# Redesigning a minibinder against a DUF4116 protein

The starting design was an 86-residue minibinder that rested its third and fourth helices against a DUF4116 domain-containing protein from Bacillota. All structures here are models, and every gain, loss or tie is a computed estimate rather than a measurement.

Target sequence: MNWDSKEEVLEAVTDYPSLLEYASERLKDDKDVVLVTIRKNGWALRLASKRLKDDKEVVLEAVKNNGDVLQFASERLKDDKEVVLAAIKENGMTLAFVSERLRDDKDIVLEALKNNRYVFCFASERLRKLLAKVN

Starting binder: SRKYEEVIDFLRNYQGPGADALKKLADRLEKAKTPEEKIEAAMYIKLGIRPVLGTTTDEQLSPEYRAKFKELITLLQEAADETANQ

A model of the two together, with the target as the first chain:
């Protein structure tokens, strides 16, 4: 196996996404290779280059597959409402990885609470106090 | 509760992938005093277990340990439910 060959790596990761770990750094920075892998297993975002962890298309695809991988996204994308909503709709517990600004966003927090009421603990202190008064 | 203690005990003796991070999360749960702190710590452990399950092969983490981790996730949810009902 040549781990710097795009064709060989694409073939391998189509069947076995975890093999992306052995790919060259060049191919971990290859958007086509990473997207193919992520479509099979969103956890592959962890193995992607820093550049691709800041790529909105790549991260959206990953979090729709598995919301938990928001933790591997760039700080910029953890503050992106579209990305964050996609992750939270998949798994409300991902509110734990969201920017402080969006933990204070009522719409974001209410969406997360639809999945798991205990994610309330990840909301901003302001929202925890405000929402507790309504109850 | 006994469920929190079971989780803490398992994670402290666990030596496989992610062990250092999971032991720190177990320490946080053990030190939690208020119901809110316990629930938060439990949720962080659930979040810490998921990447261990999602990023390892069966050679790295046996099917028996995978099943145990899934059990721990359930125990943490049940313990949080018990805590919240007090």
């Amino acid at each position: 196996m040549n781990w710097d060959s795009k064709e060989e790596v694409l073939e391998a990761v189509t069947d076995y996404p975890s093999l992306l770990e052995y790919a060259s750094e060049r191919l971990k920075d290859d958007k086509d290779v990473v997207l193919v892998t992520i479509r099979k297993n969103g956890w592959a975002l962890r193995l992607a280059s820093k550049r691709l962890k800041d790529d909105k298309e790549v991260v959206l695809e990953a979090v729709k597959n598995n919301g938990d991988v928001l933790q591997f996204a760039s700080e910029r994308l953890k503050d992106d409402k579209e990305v964050v909503l996609a992750a939270i709709k998949e798994n409300g517990m991902t509110l734990a990885f969201v920017s402080e600004r969006l933990r204070d966003d009522k719409d974001i927090v209410l969406e997360a609470l639809k999945n798991n009421r205990y994610v309330f603990c990840f909301a901003s202190e302001r929202l925890r106090k405000l929402l507790a008064k309504v109850n | 509760s006994r469920k929190y203690e079971e989780v803490i005990d398992f994670l402290r003796n666990y030596q496989g992938p992610g062990a250092d991070a999971l032991k720190k999360l177990a320490d946080r749960l053990e030190k939690a005093k208020t119901p809110e702190e316990k629930i938060e710590a439990a949720m962080y452990i659930k979040l810490g277990i998921r990447p261990v399950l999602g990023t390892t092969t069966d050679e790295q983490l046996s099917p028996e340990y995978r099943a145990k981790f899934k059990e721990l996730i359930t125990l943490l949810q049940e313990a949080a439910d018990e805590t919240a009902n007090q």

Helix 3 made most of the contact. Its Met43 and Leu47 lay against a hydrophobic patch around the target's Met93 and Phe122, its Arg50 formed a salt bridge with the target's Asp68, and its Pro51 and Thr55 met the target's Trp43. On helix 4, Gln77, Ala80, Asp81 and Ala84 gathered around the target's Tyr118. Each trial below was made on the best design at that point, called the parent.

1. The L47H variant showed a large loss in predicted affinity. The binder's Leu47, on helix 3, had nestled against the target's Met93, Phe97 and Phe122, and with histidine there the complex could not be modelled reliably. A polar ring is probably a poor match for such a greasy surface.

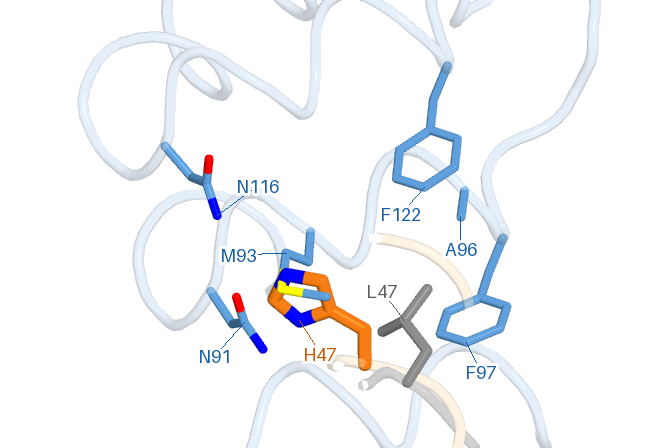
L47H laid onto the parent's pose near the target's Met93, Phe97 and Phe122, with the old side chain in gray, the new one in orange and target residues in blue. These views use one predicted model apiece and draw its polar contacts as dashes; the text follows the consensus of the predictions, so the two can differ.

2. Predicted affinity after L47S/T57S was sharply reduced, and no dependable binding mode emerged. The binder's Thr57, in a loop, had only grazed the target's Ser18. The likelier cause was serine at 47, too small and polar to cover the hydrophobic patch, though the two were not separated.

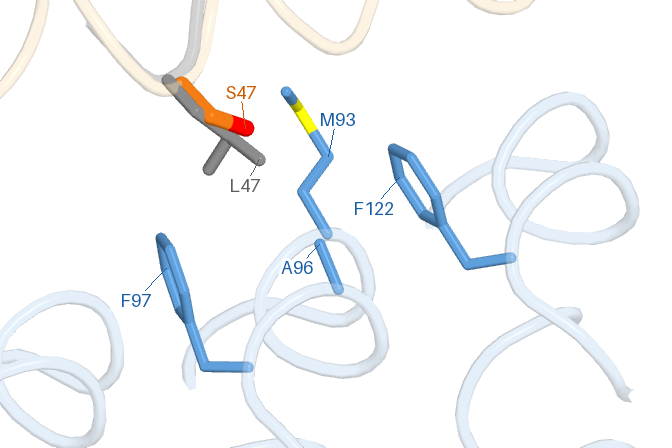
L47S laid onto the parent's pose, with the target's Met93, Phe97 and Phe122.

3. Modelled binding after Q77N was on par with that of the parent, which was retained. The binder's Gln77 had leaned on the target's Tyr118, while the shorter asparagine made no lasting contact. The binder's Met43 also let go of the target's Met93. Neither contact seems to have counted for much here.

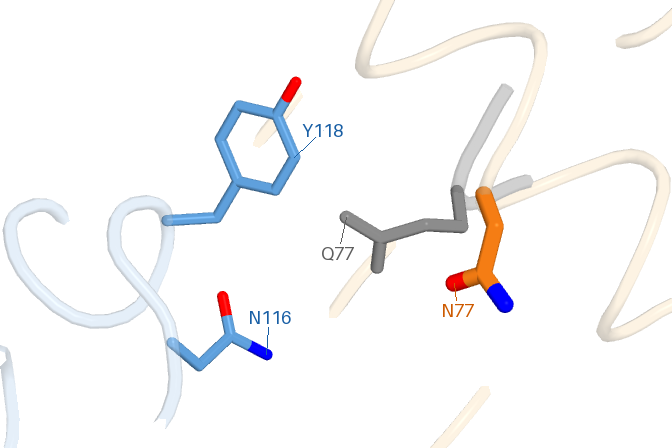
Q77N beside the target's Asn116 and Tyr118.

4. Introducing K46L/L47F/Q77Y brought a steep decline in predicted binding. In the parent, Lys46 and Leu47 shared the target's Met93 and Gln77 touched its Tyr118; the variant had no trustworthy placement. A rigid phenylalanine may not fit where leucine did, but any of the three substitutions could have contributed.

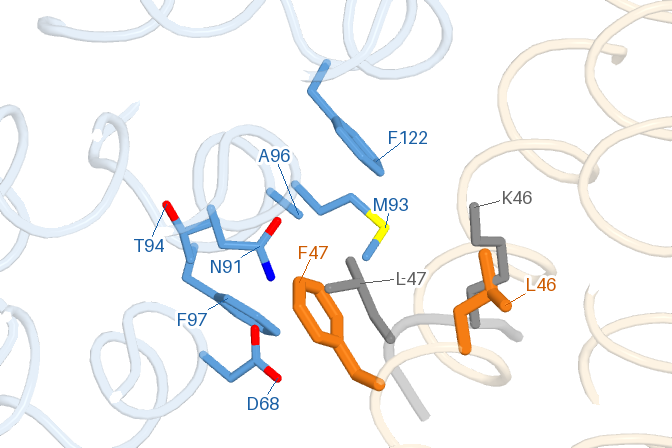
L47F and K46L with the target's Met93, Phe97 and Phe122.

5. With I39F/A80G, the models suggested, binding would be badly compromised. The binder's Ile39 and Ala80 had met the target's Tyr118 from helices 3 and 4, and the variant found no convincing position. Phenylalanine might crowd the tyrosine, while glycine removes a side chain and tends to loosen a helix.

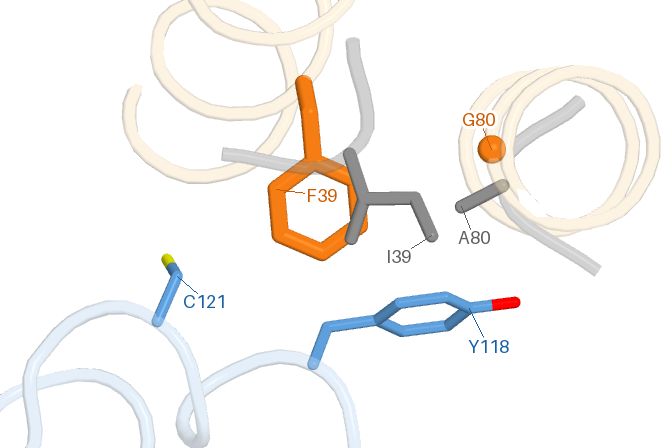
I39F and A80G near the target's Tyr118 and Cys121.

6. E40L/A80G/D81W gave a large loss in predicted affinity. The binder's Glu40 had rested on the target's Cys121, Ala80 had touched its Tyr118, and Asp81 had hydrogen-bonded to that tyrosine. With the variant's placement uncertain, it was impossible to tell which disturbance mattered most.

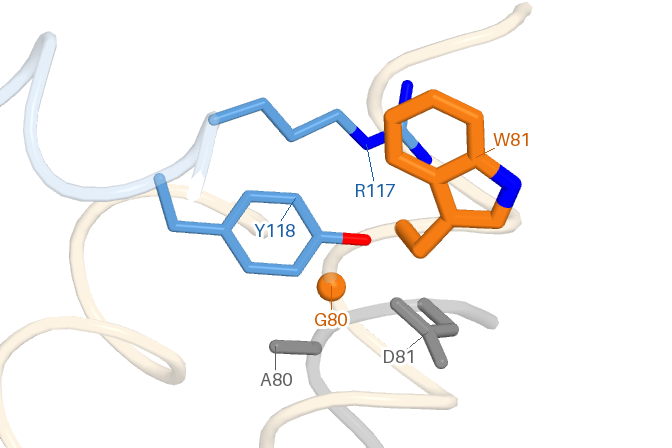
D81W and A80G laid onto the parent's pose, beside the target's Arg117 and Tyr118.

7. Predicted affinity after R12Q/P51R was improved, and this variant became the parent. Binder position 12, on helix 1, had no steady contact with the target before or after. On helix 3, Pro51 had touched only the target's Trp43, whereas arginine kept that contact, reached Phe72 and hydrogen-bonded to Gln71. Arginine can lie along aromatic rings while donating hydrogen bonds, so it is the more plausible source of the gain, although it was not tested alone. The gain came even though the binder's Met43, Leu47 and Arg50 lost touch with the target's Met93, Phe122 and Trp43, respectively.

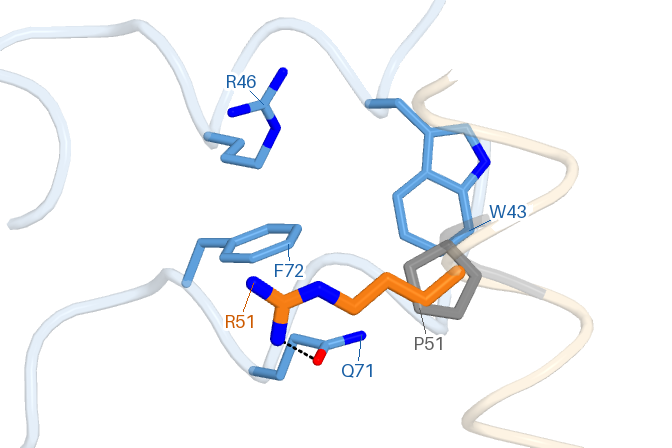
P51R with the target's Trp43, Gln71 and Phe72.

8. Modelled binding after A80G was far worse than that of the parent. Removing just the methyl group that touched the target's Tyr118 left no reliable complex. Lost packing, a floppier helix 4 or both may be responsible, and this substitution could have been enough to sink trials 5 and 6.

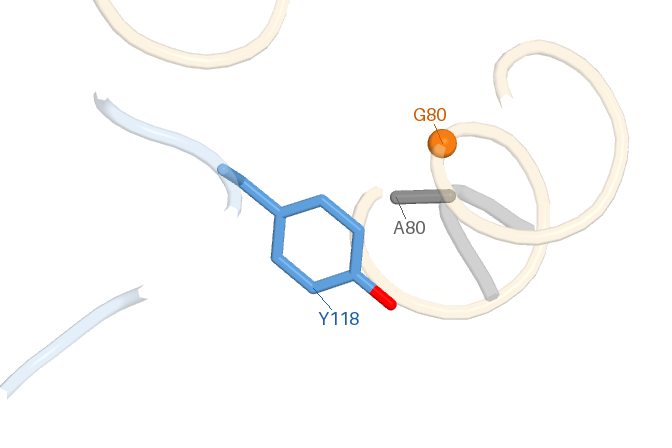
A80G next to the target's Tyr118.

9. Introducing L47R/D81S produced a severe decline in predicted binding, with no credible docked arrangement. The first substitution put a charge where leucine had met the target's Met93 and Phe97, and the second replaced the aspartate bonded to its Tyr118. Burying a charge is costly, which makes position 47 the natural suspect.

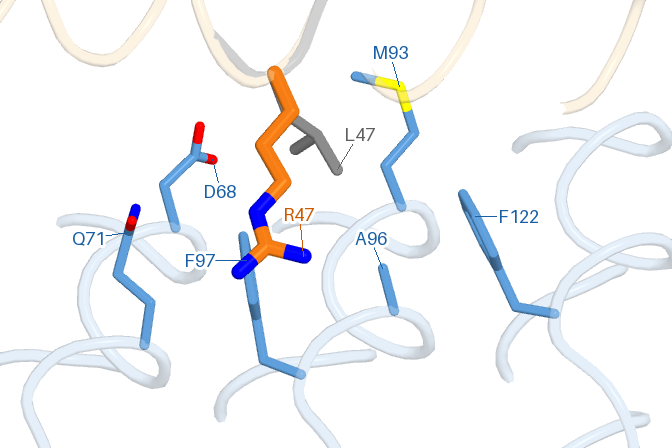
L47R laid onto the parent's pose, with the target's Met93, Phe97 and Phe122.

10. With I39H/R51K, binding would probably be much weaker. The binder's His39 gave up isoleucine's contact with the target's Tyr118 and only brushed Cys121. Lys51 still lay against the target's Trp43 and Phe72 but lacked the hydrogen bond to Gln71. Elsewhere, the binder's Asp81 lost its backbone hydrogen bond with Tyr118, while its Met43 regained the target's Met93. Keeping a positive charge at 51 did not rescue this pair, though the damage may have come from either site.

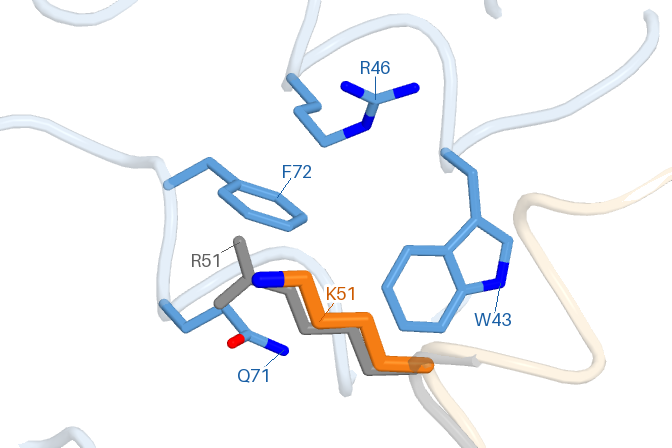
R51K with the target's Trp43, Gln71 and Phe72.

11. The E40D/A80V/A84K variant suffered a large loss in predicted affinity. It shortened the side chain on the target's Cys121 and enlarged both alanines next to its Tyr118. The model could not place the binder with any certainty, so the contacts offer no explanation.

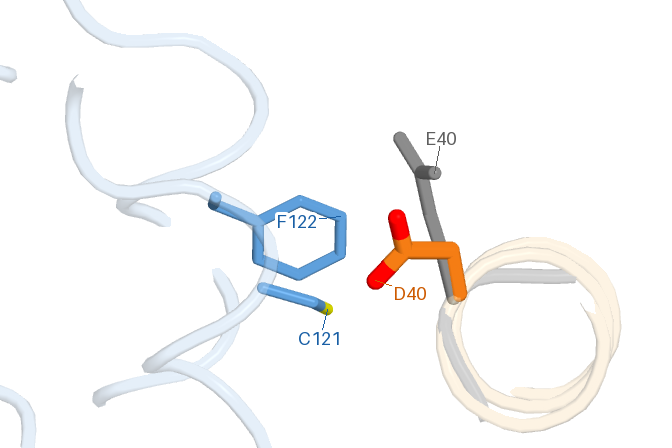
E40D laid onto the parent's pose, near the target's Cys121 and Phe122.

12. Predicted affinity after E40F/Y44F/G54L was greatly reduced, again without a dependable complex. Along helix 3, Glu40 had touched the target's Cys121, Tyr44 had touched its Phe122, and Gly54 had skimmed its Asn41 and Trp43. The added bulk at 40 or 54 may have left too little room; extra hydrophobicity was evidently no guarantee of a fit.

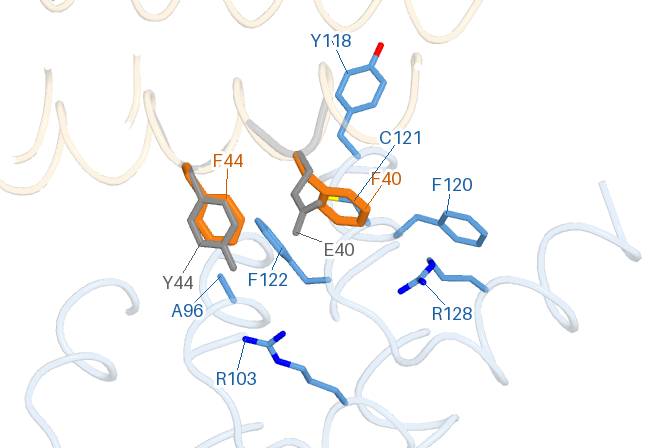
E40F and Y44F laid onto the parent's pose, with the target's Cys121 and Phe122.

13. Modelled binding after K46I was better than that of the parent, and the substitution was carried forward. Both lysine and isoleucine lay against the target's Met93, and the binder's Met43 now rejoined that residue too. Isoleucine probably suits methionine better because it offers a compact nonpolar surface with no charge to accommodate.

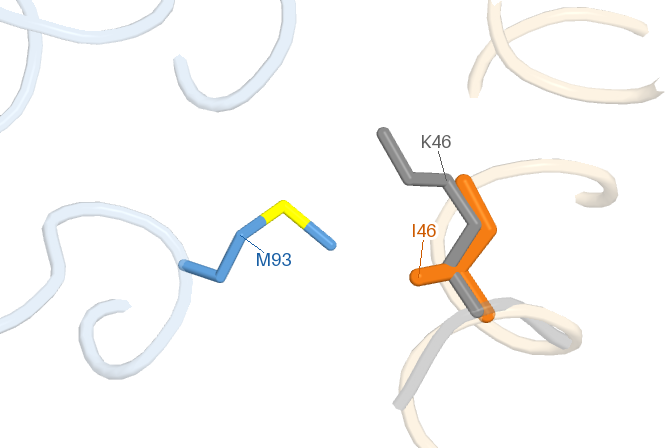
K46I against the target's Met93.

14. Introducing R50Y/A84E led to a steep decline in predicted binding. The binder's Tyr50 traded the salt bridge to the target's Asp68 for contact with Met93, and neighboring Arg51 lost its hydrogen bond to the target's Gln71. On helix 4, Glu84 went beyond alanine's simple packing to form a salt bridge with the target's Arg117 and a hydrogen bond with Tyr118. These new bonds apparently could not make up for the losses on helix 3.

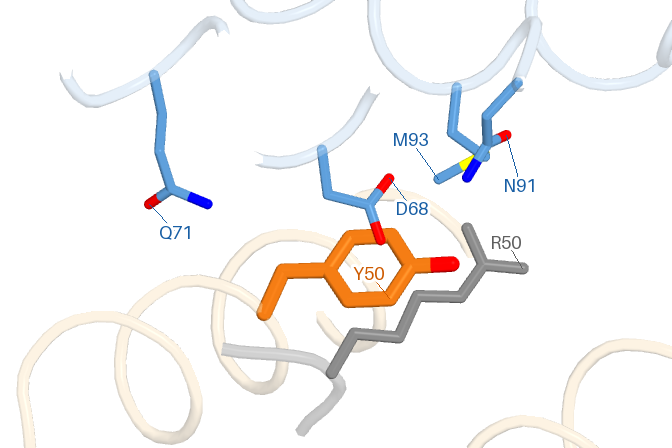
R50Y among the target's Asp68, Gln71 and Met93.

15. With D81W, the models indicated, binding would be weakened. Aspartate had both touched and hydrogen-bonded to the target's Tyr118. Tryptophan hardly reached it, and the binder's Ala80 lost its contact with the ring as well. The bulky side chain may have kept helix 4 from sitting close.

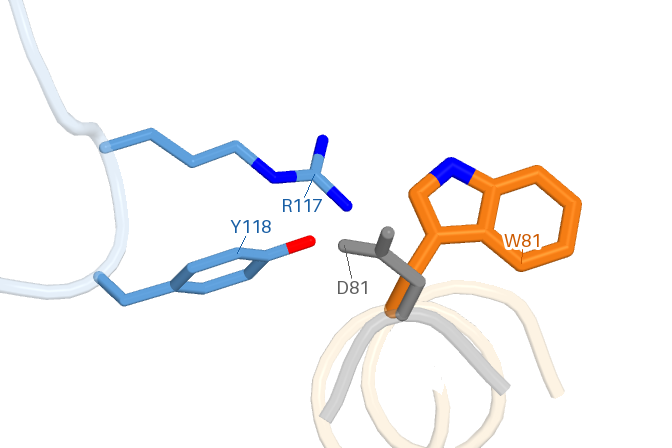
D81W beside the target's Arg117 and Tyr118.

16. R50H/A80S gave a loss in predicted affinity. The binder's His50 kept a hydrogen bond to the target's Asp68 in place of the salt bridge, and Ser80 still touched its Tyr118. Both partners were retained, but a mostly neutral histidine and a polar serine are probably poorer matches for a carboxylate and an aromatic ring.

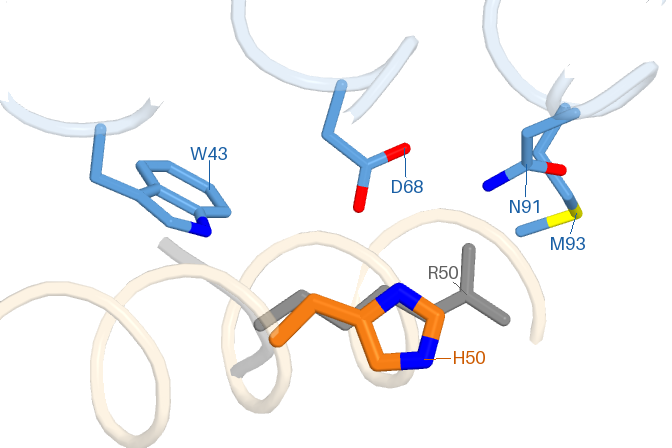
R50H with the target's Trp43, Asp68 and Met93.

17. Predicted affinity after T55V/A80I/D81P was improved, making this the new parent. The binder's Val55 kept threonine's contacts with the target's Trp43 and Arg46, with a methyl replacing the hydroxyl. Ile80 and Pro81 both lay against the target's Tyr118, and the binder's Met43 additionally reached the target's Val119. Position 81 no longer hydrogen-bonded to the tyrosine, so that bond was dispensable in this setting. Better nonpolar packing is a reasonable explanation, but no one substitution can take the credit.

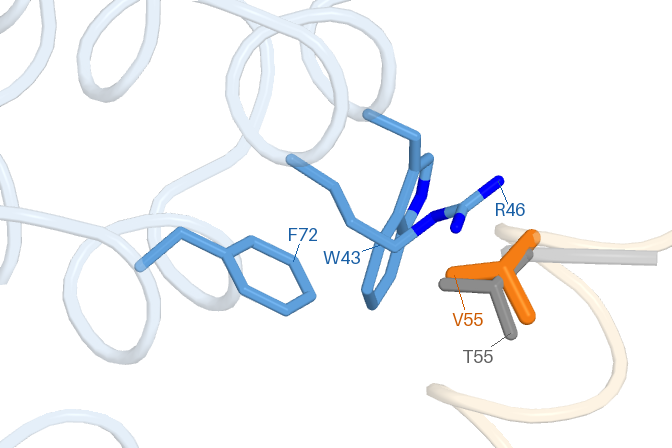
T55V with the target's Trp43, Arg46 and Phe72.

18. Modelled binding after M43K/I46M/R51A was far worse than that of the parent, and the binder's position became uncertain. Its Met43 had spanned the target's Met93, Tyr118, Val119 and Phe122, its Ile46 had flanked Met93, and its Arg51 had engaged Trp43, Gln71 and Phe72. A charge in the hydrophobic center and the removal of arginine's reach were both plausible causes.

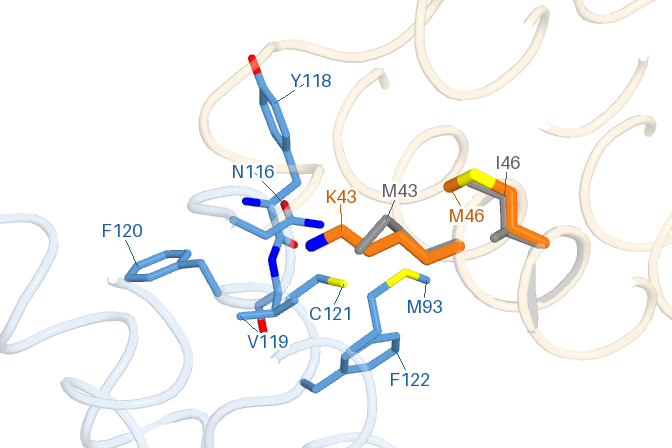
M43K and I46M laid onto the parent's pose, with the target's Met93, Tyr118, Val119 and Phe122.

19. Introducing R50H/R51I caused a large decline in predicted binding. The binder's His50 made only glancing contact with the target's Trp43 and Asp68, with no salt bridge. Ile51 touched the target's Gln71 but could not hydrogen-bond to it, and it missed Trp43 and Phe72. Both replacements seem to have lacked the length and polar tip of arginine.

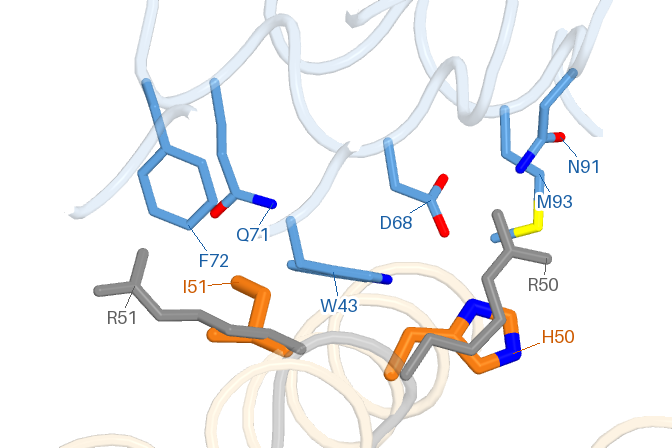
R50H and R51I with the target's Trp43, Asp68, Gln71 and Phe72.

The best design overall came from trial 17 and carried R12Q/K46I/P51R/T55V/A80I/D81P. Its predicted binding was far better than that of the starting design, and its interface was modelled with confidence.

Final binder: SRKYEEVIDFLQNYQGPGADALKKLADRLEKAKTPEEKIEAAMYIILGIRRVLGVTTDEQLSPEYRAKFKELITLLQEAIPETANQ

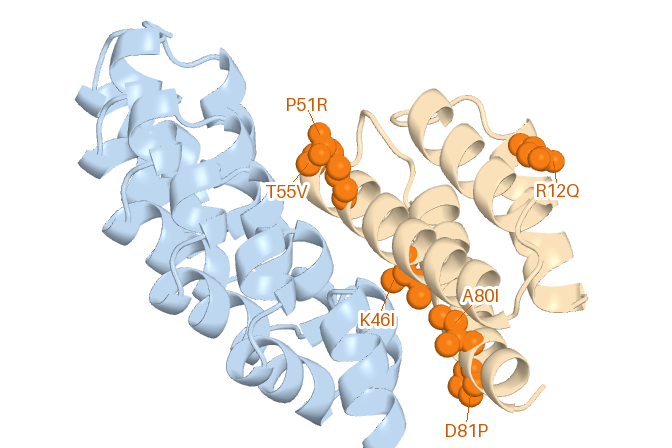
The final complex, with the target in pale blue, the binder in pale orange and side chains that differ from the start as orange spheres.

For this target, the predictions favor a nonpolar center on binder helix 3. Met43, Ile46 and Leu47 together covered the target's Met93, Phe97, Val119 and Phe122, flanked by the binder's Glu40 and Tyr44 at the target's Cys121 and Phe122. Further along, they favor arginine at both 50 and 51, one to pair with the target's Asp68 and the other to lie along Trp43 and Phe72 while bonding to Gln71. Around the target's Tyr118, the favored combination was isoleucine at binder position 80 and proline at 81, which arrived together with valine at 55 against the target's Trp43 and Arg46. Position 77 tolerated a shorter side chain.

The clearest things to avoid, because each lowered predicted binding on its own, are histidine at binder position 47, glycine at 80 and tryptophan at 81. Every other variant that replaced Leu47, Met43 or either interface arginine also fared worse, though always alongside other substitutions, so the predictions favor leaving those residues in place.